# Fitting an antibody to a DUF1687 domain-containing protein

An arginine stands out from one helix of the target, a DUF1687 domain-containing protein. Its positive charge shares the binding site with a small proline-and-alanine patch, a pair of acidic residues and a few leucines. The binder facing this mixed surface is an antibody Fv.

Target sequence: MFRFHKPLDTVTLFHKAGSPASMRVAALLKQVSAQATATATATEDQASDHSAQSAQQQQRAEFDLQITEDAPTPDQLKTILEYIGAPSVGAVIKGARTEAEALRTFKQKPDSFQWPLVVDWNNGRAAAGADESKILKMLNELNKEK

Starting antibody: VH: QVQLQESGPGLVKPSETLSLTCTVSGFSLNYYSVHWVRQAPGKGLEWLGVILYQLPPTYNTPFTSRLTISVDTSKNQFSLKLSSVTAADTAVYYCARNDDLSLDHWGQGTLVTVSS VL: EIVLTQSPDFQSVTPKEKVTITCRASQSVENYLHWYQQKPDQSPKLLIKHASELLSGIPSRFSGSGSGTDFTLTINSLEAEDAATYYCQQGLYEPNTFGQGTKLEIK

Structure prediction before any mutation:
């Protein structure tokens, strides 16, 4: 019996083990992922009748959560900087004011990368730091950016 | 333009419930947490609690049994209820928006006096 | 709970002089330490976030430094309008906590 499933989106956490800020973000993402999986399972199992309650809560579609302790590759960093935007490059690479400066600084000084960082690759968004509100905004902001 | 405005009664009797509302504009309640902070006359700042719409609220330890914080996104409002008040709860009450784990915008505050 | 201890509690300062206020955390708050200014009968105003990031519209005579447990707010050339109470605050742990405040007066 085959089902046609859309491939899951990939969300990556660049995680610094032992950082309270990074552990806070990891816990949030695991909670969001579990909620998204539970919602997807309930929807598959039911014939109808979710309309009123579902309309009041915007929930993230199911995604594959990848947690890595490795710094981004140079190609990943370039993509992350494009996603987060020029005003925010300093949140990714400490002291950087432009994408070009950020890429140079990271090459020379890899510890300039600022942990944690969350990337939604399929929707082209990134959130730096440990602010749950920014991470949730990033994960749930699907309609206005199209 | 981000704005927050506290409102509620200025006088509350001992043992009753203090109820405050924070009305906000210029940002989405779905994606920003709001903190409640108070300041007794002549004293420092005391953090009360925080709520973000999708997460359970967190309360400062002394208030866990008396404090309720909630959000109503359809009304652009955050609410605070503090039960069983005493004179020690007399303070200016602030709501403040969290951005990047800092409190970047504050309401003007509302004085609540607990007195018979 | 993270205790933030400010020093000094009070300082009377001559205009144009440099002022240094310290904040010590009972354990590391990484860079999630923020400085607020509160003038009489006003709400607190965020001056510096994340230890050293000066907010837009704040005079450049204000600066912040430190990380982990030891933090400093500096006013390089004090002006009369800087008379206020200054608070540090950590936002990393819940409950968030504030230092006890440092009151600056002119003269």
């Amino acid at each position: 019996m085959f089902r046609f499933h859309k491939p899951l989106d990939t969300v990556t956490l660049f995680h610094k083990a032992g950082s309270p800020a990074s552990m806070r973000v990891a816990a949030l993402l695991k909670q969001v992922s579990a909620q998204a999986t539970a919602t997807a399972t309930a929807t598959e199992d039911q014939a109808s009748d979710h309309s009123a309650q579902s309309a009041q809560q915007q929930q993230r579609a199911e995604f594959d959560l990848q947690i890595t302790e490795d710094a981004p590759t140079p190609d990943q960093l370039k993509t992350i900087l494009e996603y987060i935007g020029a005003p925010s490059v300093g949140a990714v690479i400490k002291g950087a004011r432009t994408e070009a400066e950020a890429l140079r600084t990271f090459k020379q000084k890899p510890d300039s990368f600022q942990w944690p960082l969350v990337v939604d690759w399929n929707n082209g968004r990134a959130a730096a730091g440990a602010d749950e509100s920014k991470i949730l905004k990033m994960l749930n902001e699907l309609n206005k950016e199209k | 333009q981000v704005q927050l405005q506290e409102s509620g009664p200025g006088l509350v009797k001992p043992s009753e419930t203090l109820s405050l509302t924070c009305t906000v504009s210029g940002f989405s309640l779905n994606y920003y947490s709001v903190h409640w902070v108070r300041q007794a006359p002549g004293k420092g700042l005391e953090w009360l609690g925080v709520i973000l719409y999708q997460l359970p609220p967190t309360y400062n330890t002394p208030f866990t049994s008396r404090l309720t914080i909630s959000v109503d996104t359809s009304k652009n409002q955050f609410s605070l209820k503090l039960s069983s008040v005493t004179a020690a709860d007399t303070a200016v009450y602030y709501c403040a928006r969290n951005d990047d784990l800092s409190l970047d915008h504050w309401g003007q505050g509302t004085l609540v006096t607990v007195s018979s | 709970e993270i205790v933030l201890t400010q020093s000094p509690d009070f300082q009377s300062v001559t205009p144009k002089e440099k002022v240094t206020i310290t904040c010590r955390a009972s354990q590391s708050v990484e860079n999630y330490l923020h400085w607020y200014q509160q003038k009489p009968d006003q709400s607190p105003k965020l001056l510096i976030k994340h230890a050293s990031e000066l907010l837009s519209g704040i005079p450049s005579r204000f600066s912040g430094s430190g990380s982990g447990t030891d933090f400093t707010l500096t006013i390089n050339s004090l002006e009369a309008e800087d008379a206020a109470t200054y608070y540090c605050q950590q936002g990393l742990y819940e409950p968030n906590t504030f230092g006890q405040g440092t009151k600056l007066e002119i003269k």

Numbering runs sequentially along each chain, and residues without a heavy-chain or light-chain label belong to the target. Each mutant is built on the running best, initially the starting antibody, and compared with it. All structures and outcomes here come from computation, and none has been measured at the bench.

1. This mutant combines heavy-chain p.Tyr31Lys and p.Asp100Tyr. The original tyrosine rests against target Lys137, while the aspartate forms a salt bridge with Lys134 and a backbone hydrogen bond to the similarly charged Asp131. The pair is predicted to be very harmful. No reliable binding pose emerges. Placing a lysine near Lys137 and removing a salt bridge are both plausible causes, but their effects cannot be separated.

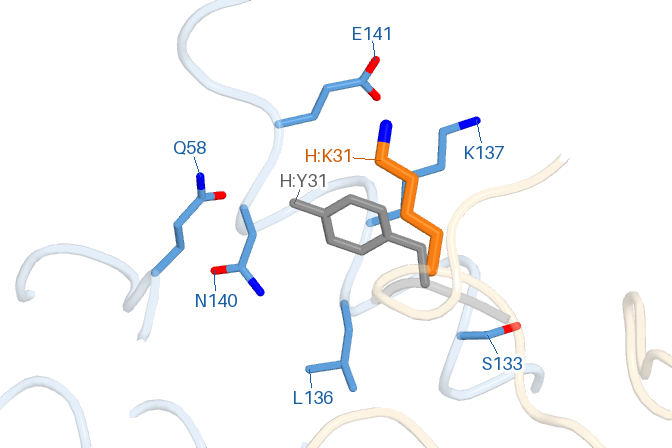
Heavy-chain p.Tyr31Lys is overlaid on the earlier pose near Leu136, Lys137 and Asn140, with the old side chain gray, the new one orange and target residues blue. Each close-up shows one of several predicted models, with close polar atoms joined by dashes; the discussion ignores those that don't recur across predictions.

2. Heavy-chain p.Tyr31Ile replaces the ring lying against Lys137 with a branched aliphatic side chain. The substitution is predicted to be harmful. Isoleucine still touches Lys137, so the difference may lie in the quality of the contact: a broad aromatic face can suit both the hydrocarbon stem and the charged tip of a lysine.

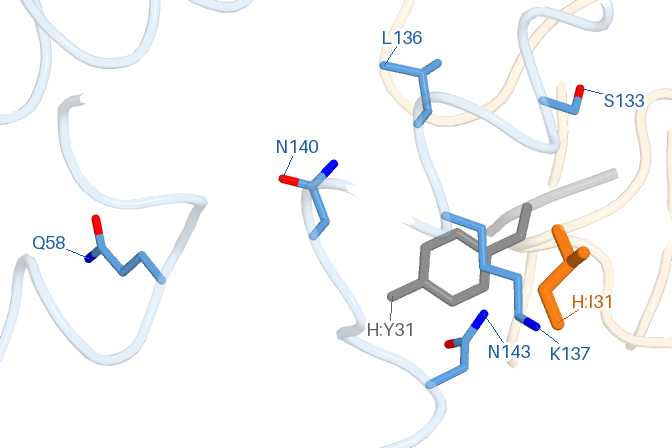
Heavy-chain p.Tyr31Ile is shown with target Ser133, Leu136, Lys137 and Asn140.

3. Heavy-chain p.Tyr31Val puts a smaller branched residue in place of the same tyrosine on Lys137. The predicted effect is harmful. Valine also keeps the contact, which suggests that a hydrophobic group reaching Lys137 does not supply everything the larger ring does.

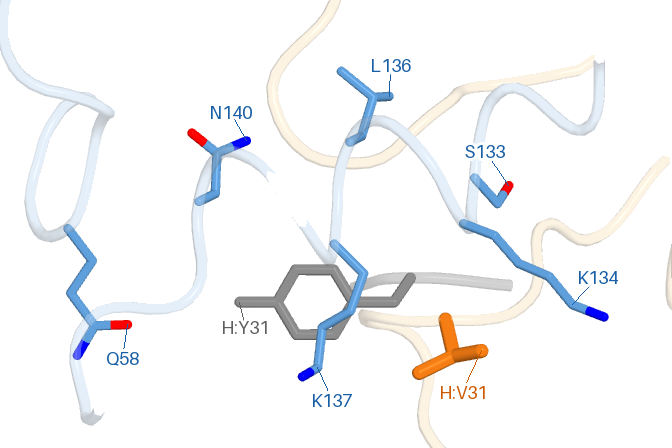
Heavy-chain p.Tyr31Val appears beside target Ser133, Lys134 and Lys137.

4. Heavy-chain p.Asp99Glu comes with light-chain p.Glu94Arg. The aspartate pairs with Lys134 and lies near Asp131, and the light-chain glutamate forms a salt bridge with Arg24, the site's prominent arginine. Together the substitutions are predicted to be severely harmful. The antibody can no longer be placed with confidence. Reversing the charge opposite Arg24 is the likelier culprit, though the longer heavy-chain acid may contribute.

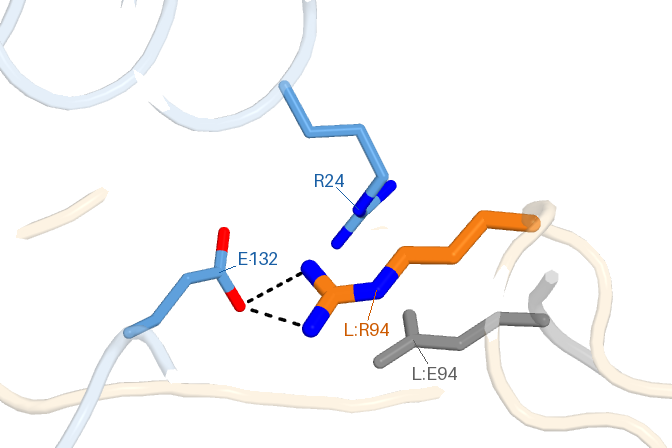
Light-chain p.Glu94Arg is drawn with target Arg24 and Glu132.

5. Heavy-chain p.Leu101Lys introduces a positive charge where leucine nestles against Ala130 and Asp131. This is predicted to be very harmful, and it leaves no dependable pose to inspect. Lysine may be costly to shield from water here, and nearby Arg24 could repel it despite the neighbouring acids.

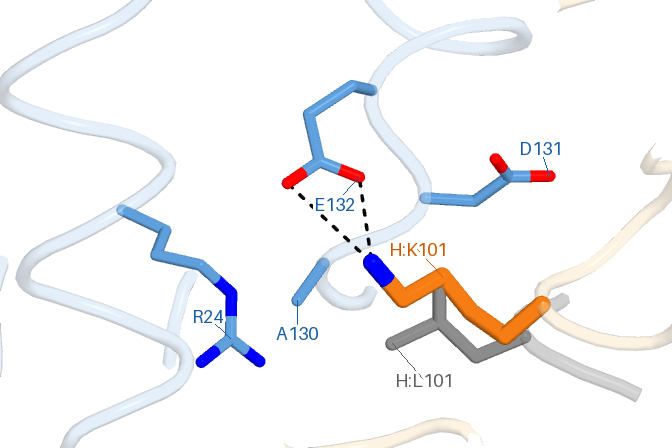
Heavy-chain p.Leu101Lys is shown among target Arg24, Ala130, Asp131 and Glu132.

6. Heavy-chain p.Ser33Arg exchanges a serine that only grazes Ser133 for a long, basic side chain. The substitution is predicted to be helpful and joins the running best. Arginine lies against Glu132 and forms a salt bridge with it, which probably outweighs its closeness to Arg24. The pose also shifts: heavy-chain Tyr32 now meets Ser133 and Lys137, hydrogen-bonding to the latter. In exchange, heavy-chain Leu52, Gln54 and Leu55 lose contacts with Glu132, Asn140 and Leu136, respectively.

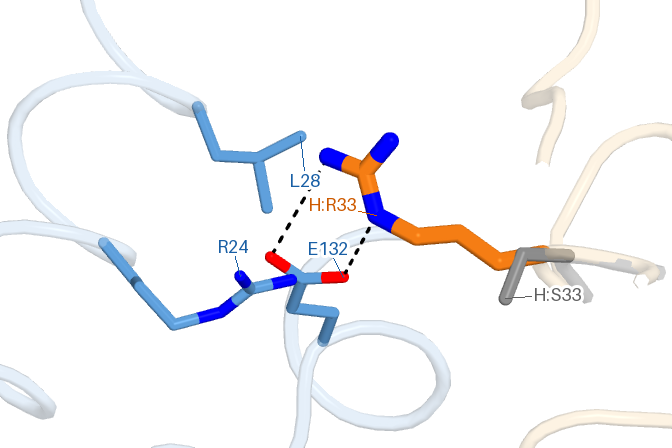
Heavy-chain p.Ser33Arg is shown near Arg24, Leu28 and Glu132, with the earlier antibody overlaid on the new pose.

7. Heavy-chain p.Arg33Trp and p.Gln54Thr replace the arginine paired with Glu132 and a glutamine that touches Gln35 and makes hydrogen bonds with Gln35 and Gln59. The combination is predicted to be harmless but brings no clear gain, so the running best stays. Tryptophan hydrogen-bonds to Glu132, threonine only brushes Gln35, and heavy-chain Tyr31 gains a backbone hydrogen bond to Ser133. A large neutral donor may therefore serve Glu132 too, although the two substitutions could be offsetting each other.

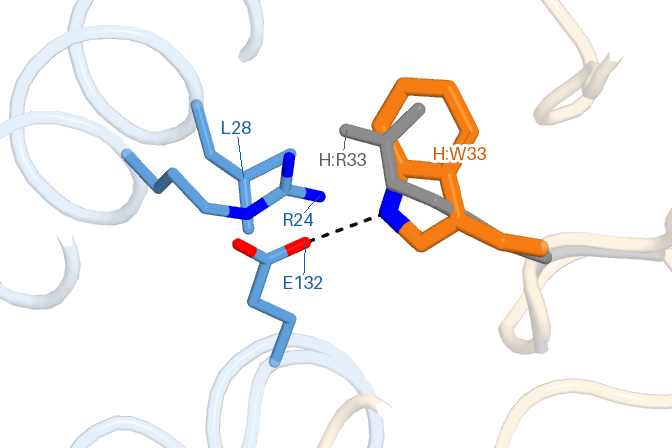
Heavy-chain p.Arg33Trp appears with target Arg24, Leu28 and Glu132.

8. Light-chain p.Tyr93Val shortens a side chain that rests on Pro20. The prediction is that this is harmful. Valine makes no lasting contact with the target. Aromatic rings often stack well against proline, and valine probably lacks the reach to take over.

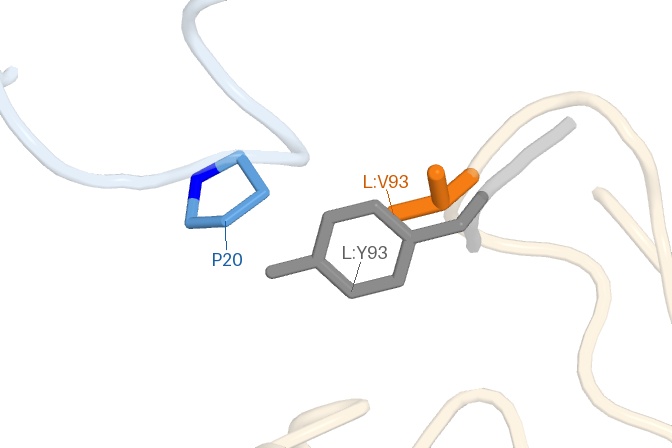
Light-chain p.Tyr93Val is shown beside target Pro20.

9. Next door, light-chain p.Leu92Trp enlarges the residue covering Pro20 and Ala21. It is predicted to be highly harmful. With no trustworthy pose, the reason is uncertain, but a rigid indole may simply be too bulky for the space that leucine fills.

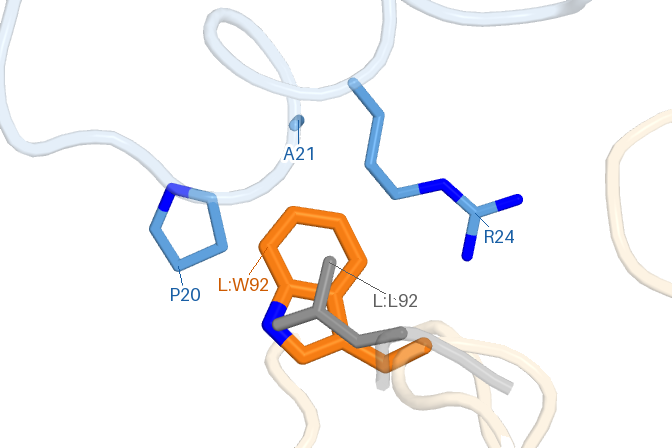
Light-chain p.Leu92Trp is drawn with target Pro20, Ala21 and Arg24.

10. Heavy-chain p.Leu55Phe is paired with light-chain p.Glu53Thr. The leucine leans on Gln31, whereas the glutamate has no consistent target contact. This mutant is predicted to be helpful, and both substitutions pass into the running best. Phenylalanine keeps Gln31 and also reaches Leu28, while threonine stays out of steady contact. The added hydrophobic packing is the more obvious explanation, but neither substitution is tested alone.

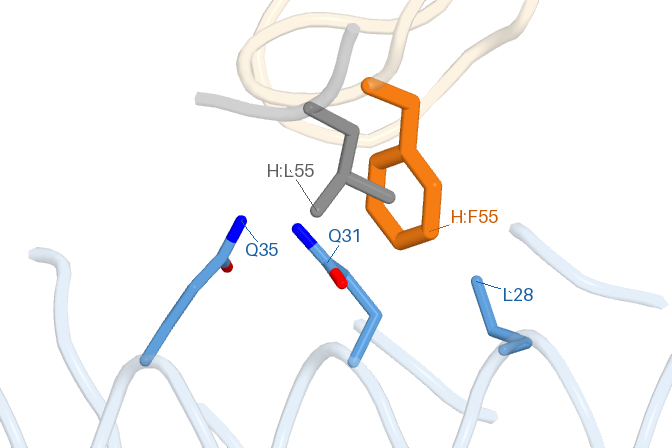
Heavy-chain p.Leu55Phe is shown with target Leu28, Gln31 and Gln35.

11. Heavy-chain p.Asp100Ile removes an acid that now sits against another acid, target Asp131. The change is predicted to be very harmful. No convincing pose remains, even though an apparent repulsion is gone. The contacts do not explain this; perhaps the aspartate supports the loop's shape, or the position needs a polar side chain.

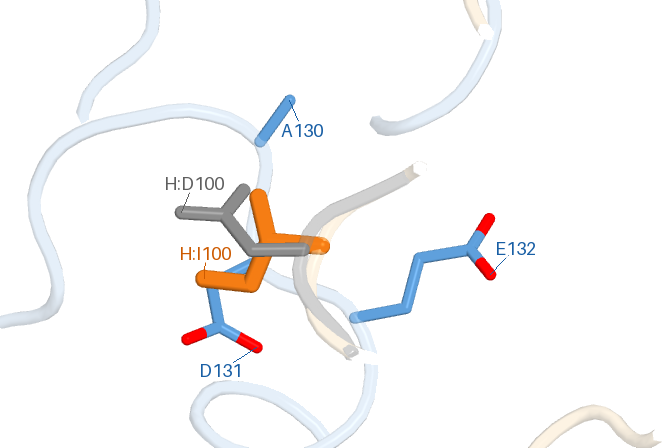
Heavy-chain p.Asp100Ile is overlaid on the earlier pose beside Ala130, Asp131 and Glu132.

12. Heavy-chain p.Phe55Tyr and p.Leu101Glu alter the ring on Leu28 and Gln31 and the leucine that now rests against Arg24. Their joint effect is predicted to be strongly harmful. Tyrosine retains the packing and adds a hydrogen bond to the Leu28 backbone. The new glutamate forms a salt bridge with Arg24 but lies close to Glu132, and light-chain Glu94 loses its own bridge to Arg24. The mutant may thus be trading one ion pair for another while adding repulsion, though the tyrosine could share the blame.

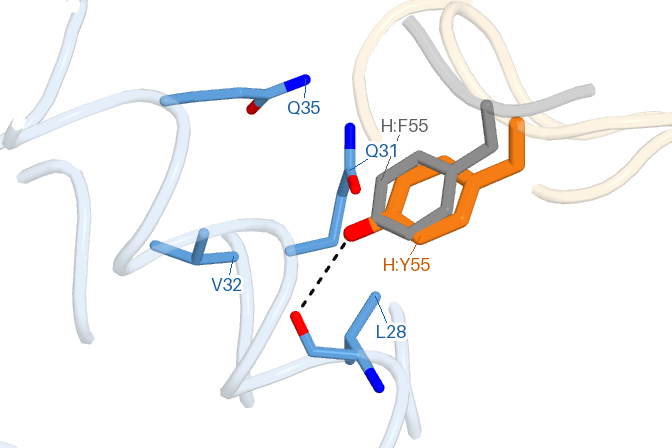
Heavy-chain p.Phe55Tyr appears beside target Leu28, Gln31, Val32 and Gln35.

13. Heavy-chain p.Tyr31Asp and light-chain p.Tyr32Val replace two tyrosines. The first now spans Leu136, Lys137 and Asn140, and the second covers Ala21. The mutant is predicted to be very harmful. Aspartate touches Lys137 and hydrogen-bonds to Asn140 but gives up Leu136, valine has no stable target contact, and heavy-chain Leu101 comes away from Arg24. Lost packing on both chains probably outweighs the new hydrogen bond.

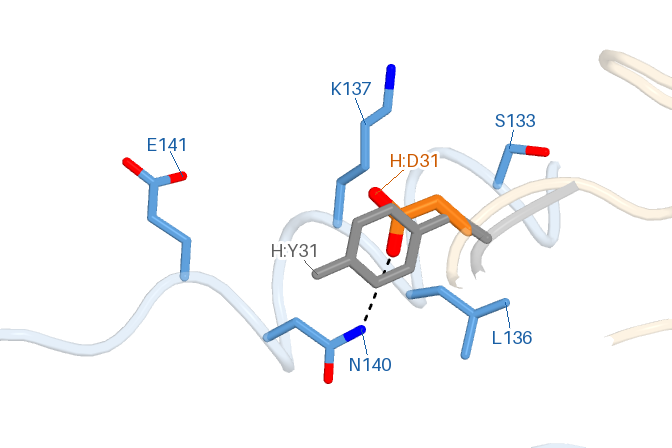
Heavy-chain p.Tyr31Asp is shown with target Leu136, Lys137 and Asn140.

14. Heavy-chain p.Asn30Arg lengthens a residue that just skims Leu136. It is predicted to be harmless, making essentially no difference, and is not carried forward. Arginine has only glancing contacts with Gln58 and Leu136, which suggests that the position is too peripheral to matter much.

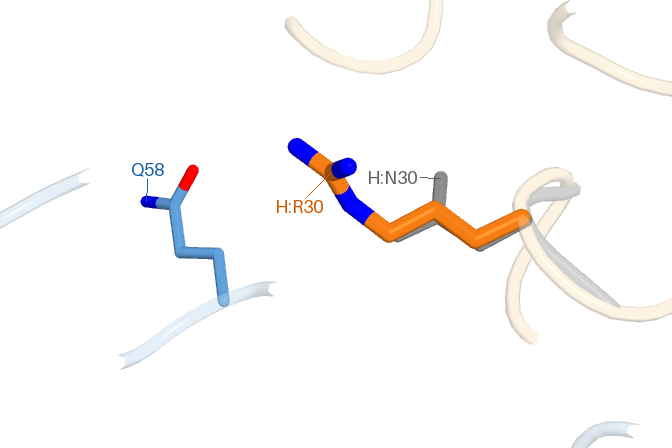
Heavy-chain p.Asn30Arg is drawn near target Gln58.

15. Heavy-chain p.Asp100Arg and p.Leu101Trp change the neighbours that touch Asp131 and Arg24, respectively. The pair is predicted to be harmful. Arginine lies against Asp131 without forming a salt bridge, tryptophan spreads over Arg24, Ala130 and Glu132, and further contacts appear elsewhere. These gains do not account for the outcome. Two bulky residues may strain the loop, or the aspartate may be missed, as in mutant 11.

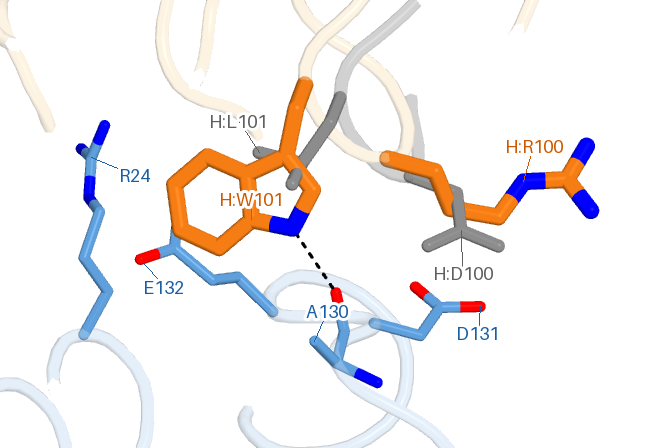
Heavy-chain p.Asp100Arg and p.Leu101Trp are shown with target Arg24, Ala130, Asp131 and Glu132.

16. Heavy-chain p.Tyr32Glu accompanies heavy-chain p.Phe55Tyr. The original tyrosine lies across Ser133 and Lys137 and hydrogen-bonds to the lysine, while the phenylalanine covers Leu28 and Gln31. This combination is predicted to be harmful. Glutamate scarcely reaches either partner, whereas the new tyrosine preserves the phenylalanine's packing. Losing the ring on Lys137 seems the likelier cause, and polar contacts regained elsewhere, including a salt bridge from heavy-chain Asp100 to Lys134, apparently do not compensate.

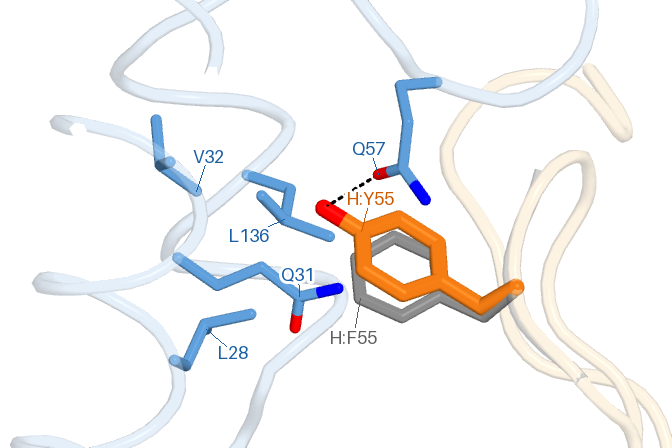
Heavy-chain p.Phe55Tyr is shown near Leu28, Gln31 and Val32, with the earlier antibody overlaid on the new pose.

17. Heavy-chain p.Asn98Gln adds one methylene group to a residue with no persistent target contact. The substitution is predicted to be helpful and enters the running best. Glutamine just reaches Arg24 and Glu132. Its neutral amide could suit a spot near opposite charges, but such faint contacts do not fully explain the gain.

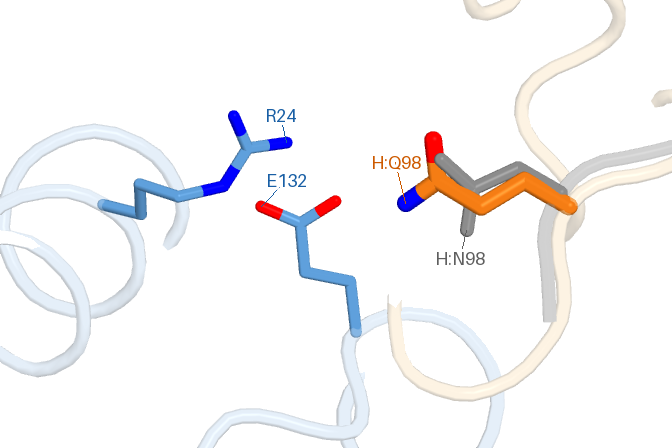
Heavy-chain p.Asn98Gln appears with target Arg24 and Glu132.

Mutant 17 is the best design overall. It carries heavy-chain p.Ser33Arg, p.Leu55Phe and p.Asn98Gln together with light-chain p.Glu53Thr. It is predicted to be far better than the starting antibody, and its interface is modelled with confidence.

Final antibody: VH: QVQLQESGPGLVKPSETLSLTCTVSGFSLNYYRVHWVRQAPGKGLEWLGVILYQFPPTYNTPFTSRLTISVDTSKNQFSLKLSSVTAADTAVYYCARQDDLSLDHWGQGTLVTVSS VL: EIVLTQSPDFQSVTPKEKVTITCRASQSVENYLHWYQQKPDQSPKLLIKHASTLLSGIPSRFSGSGSGTDFTLTINSLEAEDAATYYCQQGLYEPNTFGQGTKLEIK

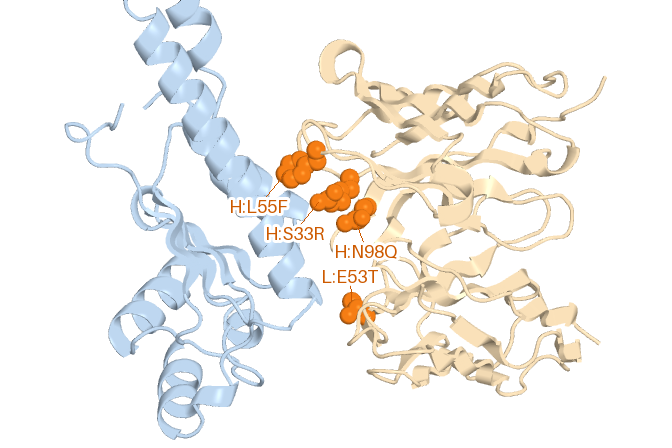
The whole complex shows the target in pale blue and the antibody in pale orange, with side chains that differ from the start as orange spheres.

Against this target, the predictions favor aromatic rings laid on the helices. Heavy-chain Tyr31 and Tyr32 cover the surface around Lys137, heavy-chain Phe55 meets Leu28 and Gln31, and light-chain Tyr93 and Tyr32 cover Pro20 and Ala21. The evidence is cleanest for heavy-chain Tyr31 and light-chain Tyr93, where smaller aliphatic replacements are predicted to be harmful on their own.

Around the charged residues, the predictions favor light-chain Glu94 opposite Arg24 and a long hydrogen-bond donor at heavy-chain position 33 opposite Glu132, with arginine the best supported. They also prefer glutamine to asparagine at heavy-chain position 98, and a medium-sized, uncharged leucine at both heavy-chain position 101 and light-chain position 92.

The same predictions argue against lysine at heavy-chain position 101, tryptophan at light-chain position 92 and replacing heavy-chain Asp100 merely because it sits beside another acid. On the weaker evidence of paired substitutions, an acid at heavy-chain position 101 and a positive charge at light-chain position 94 are also best avoided.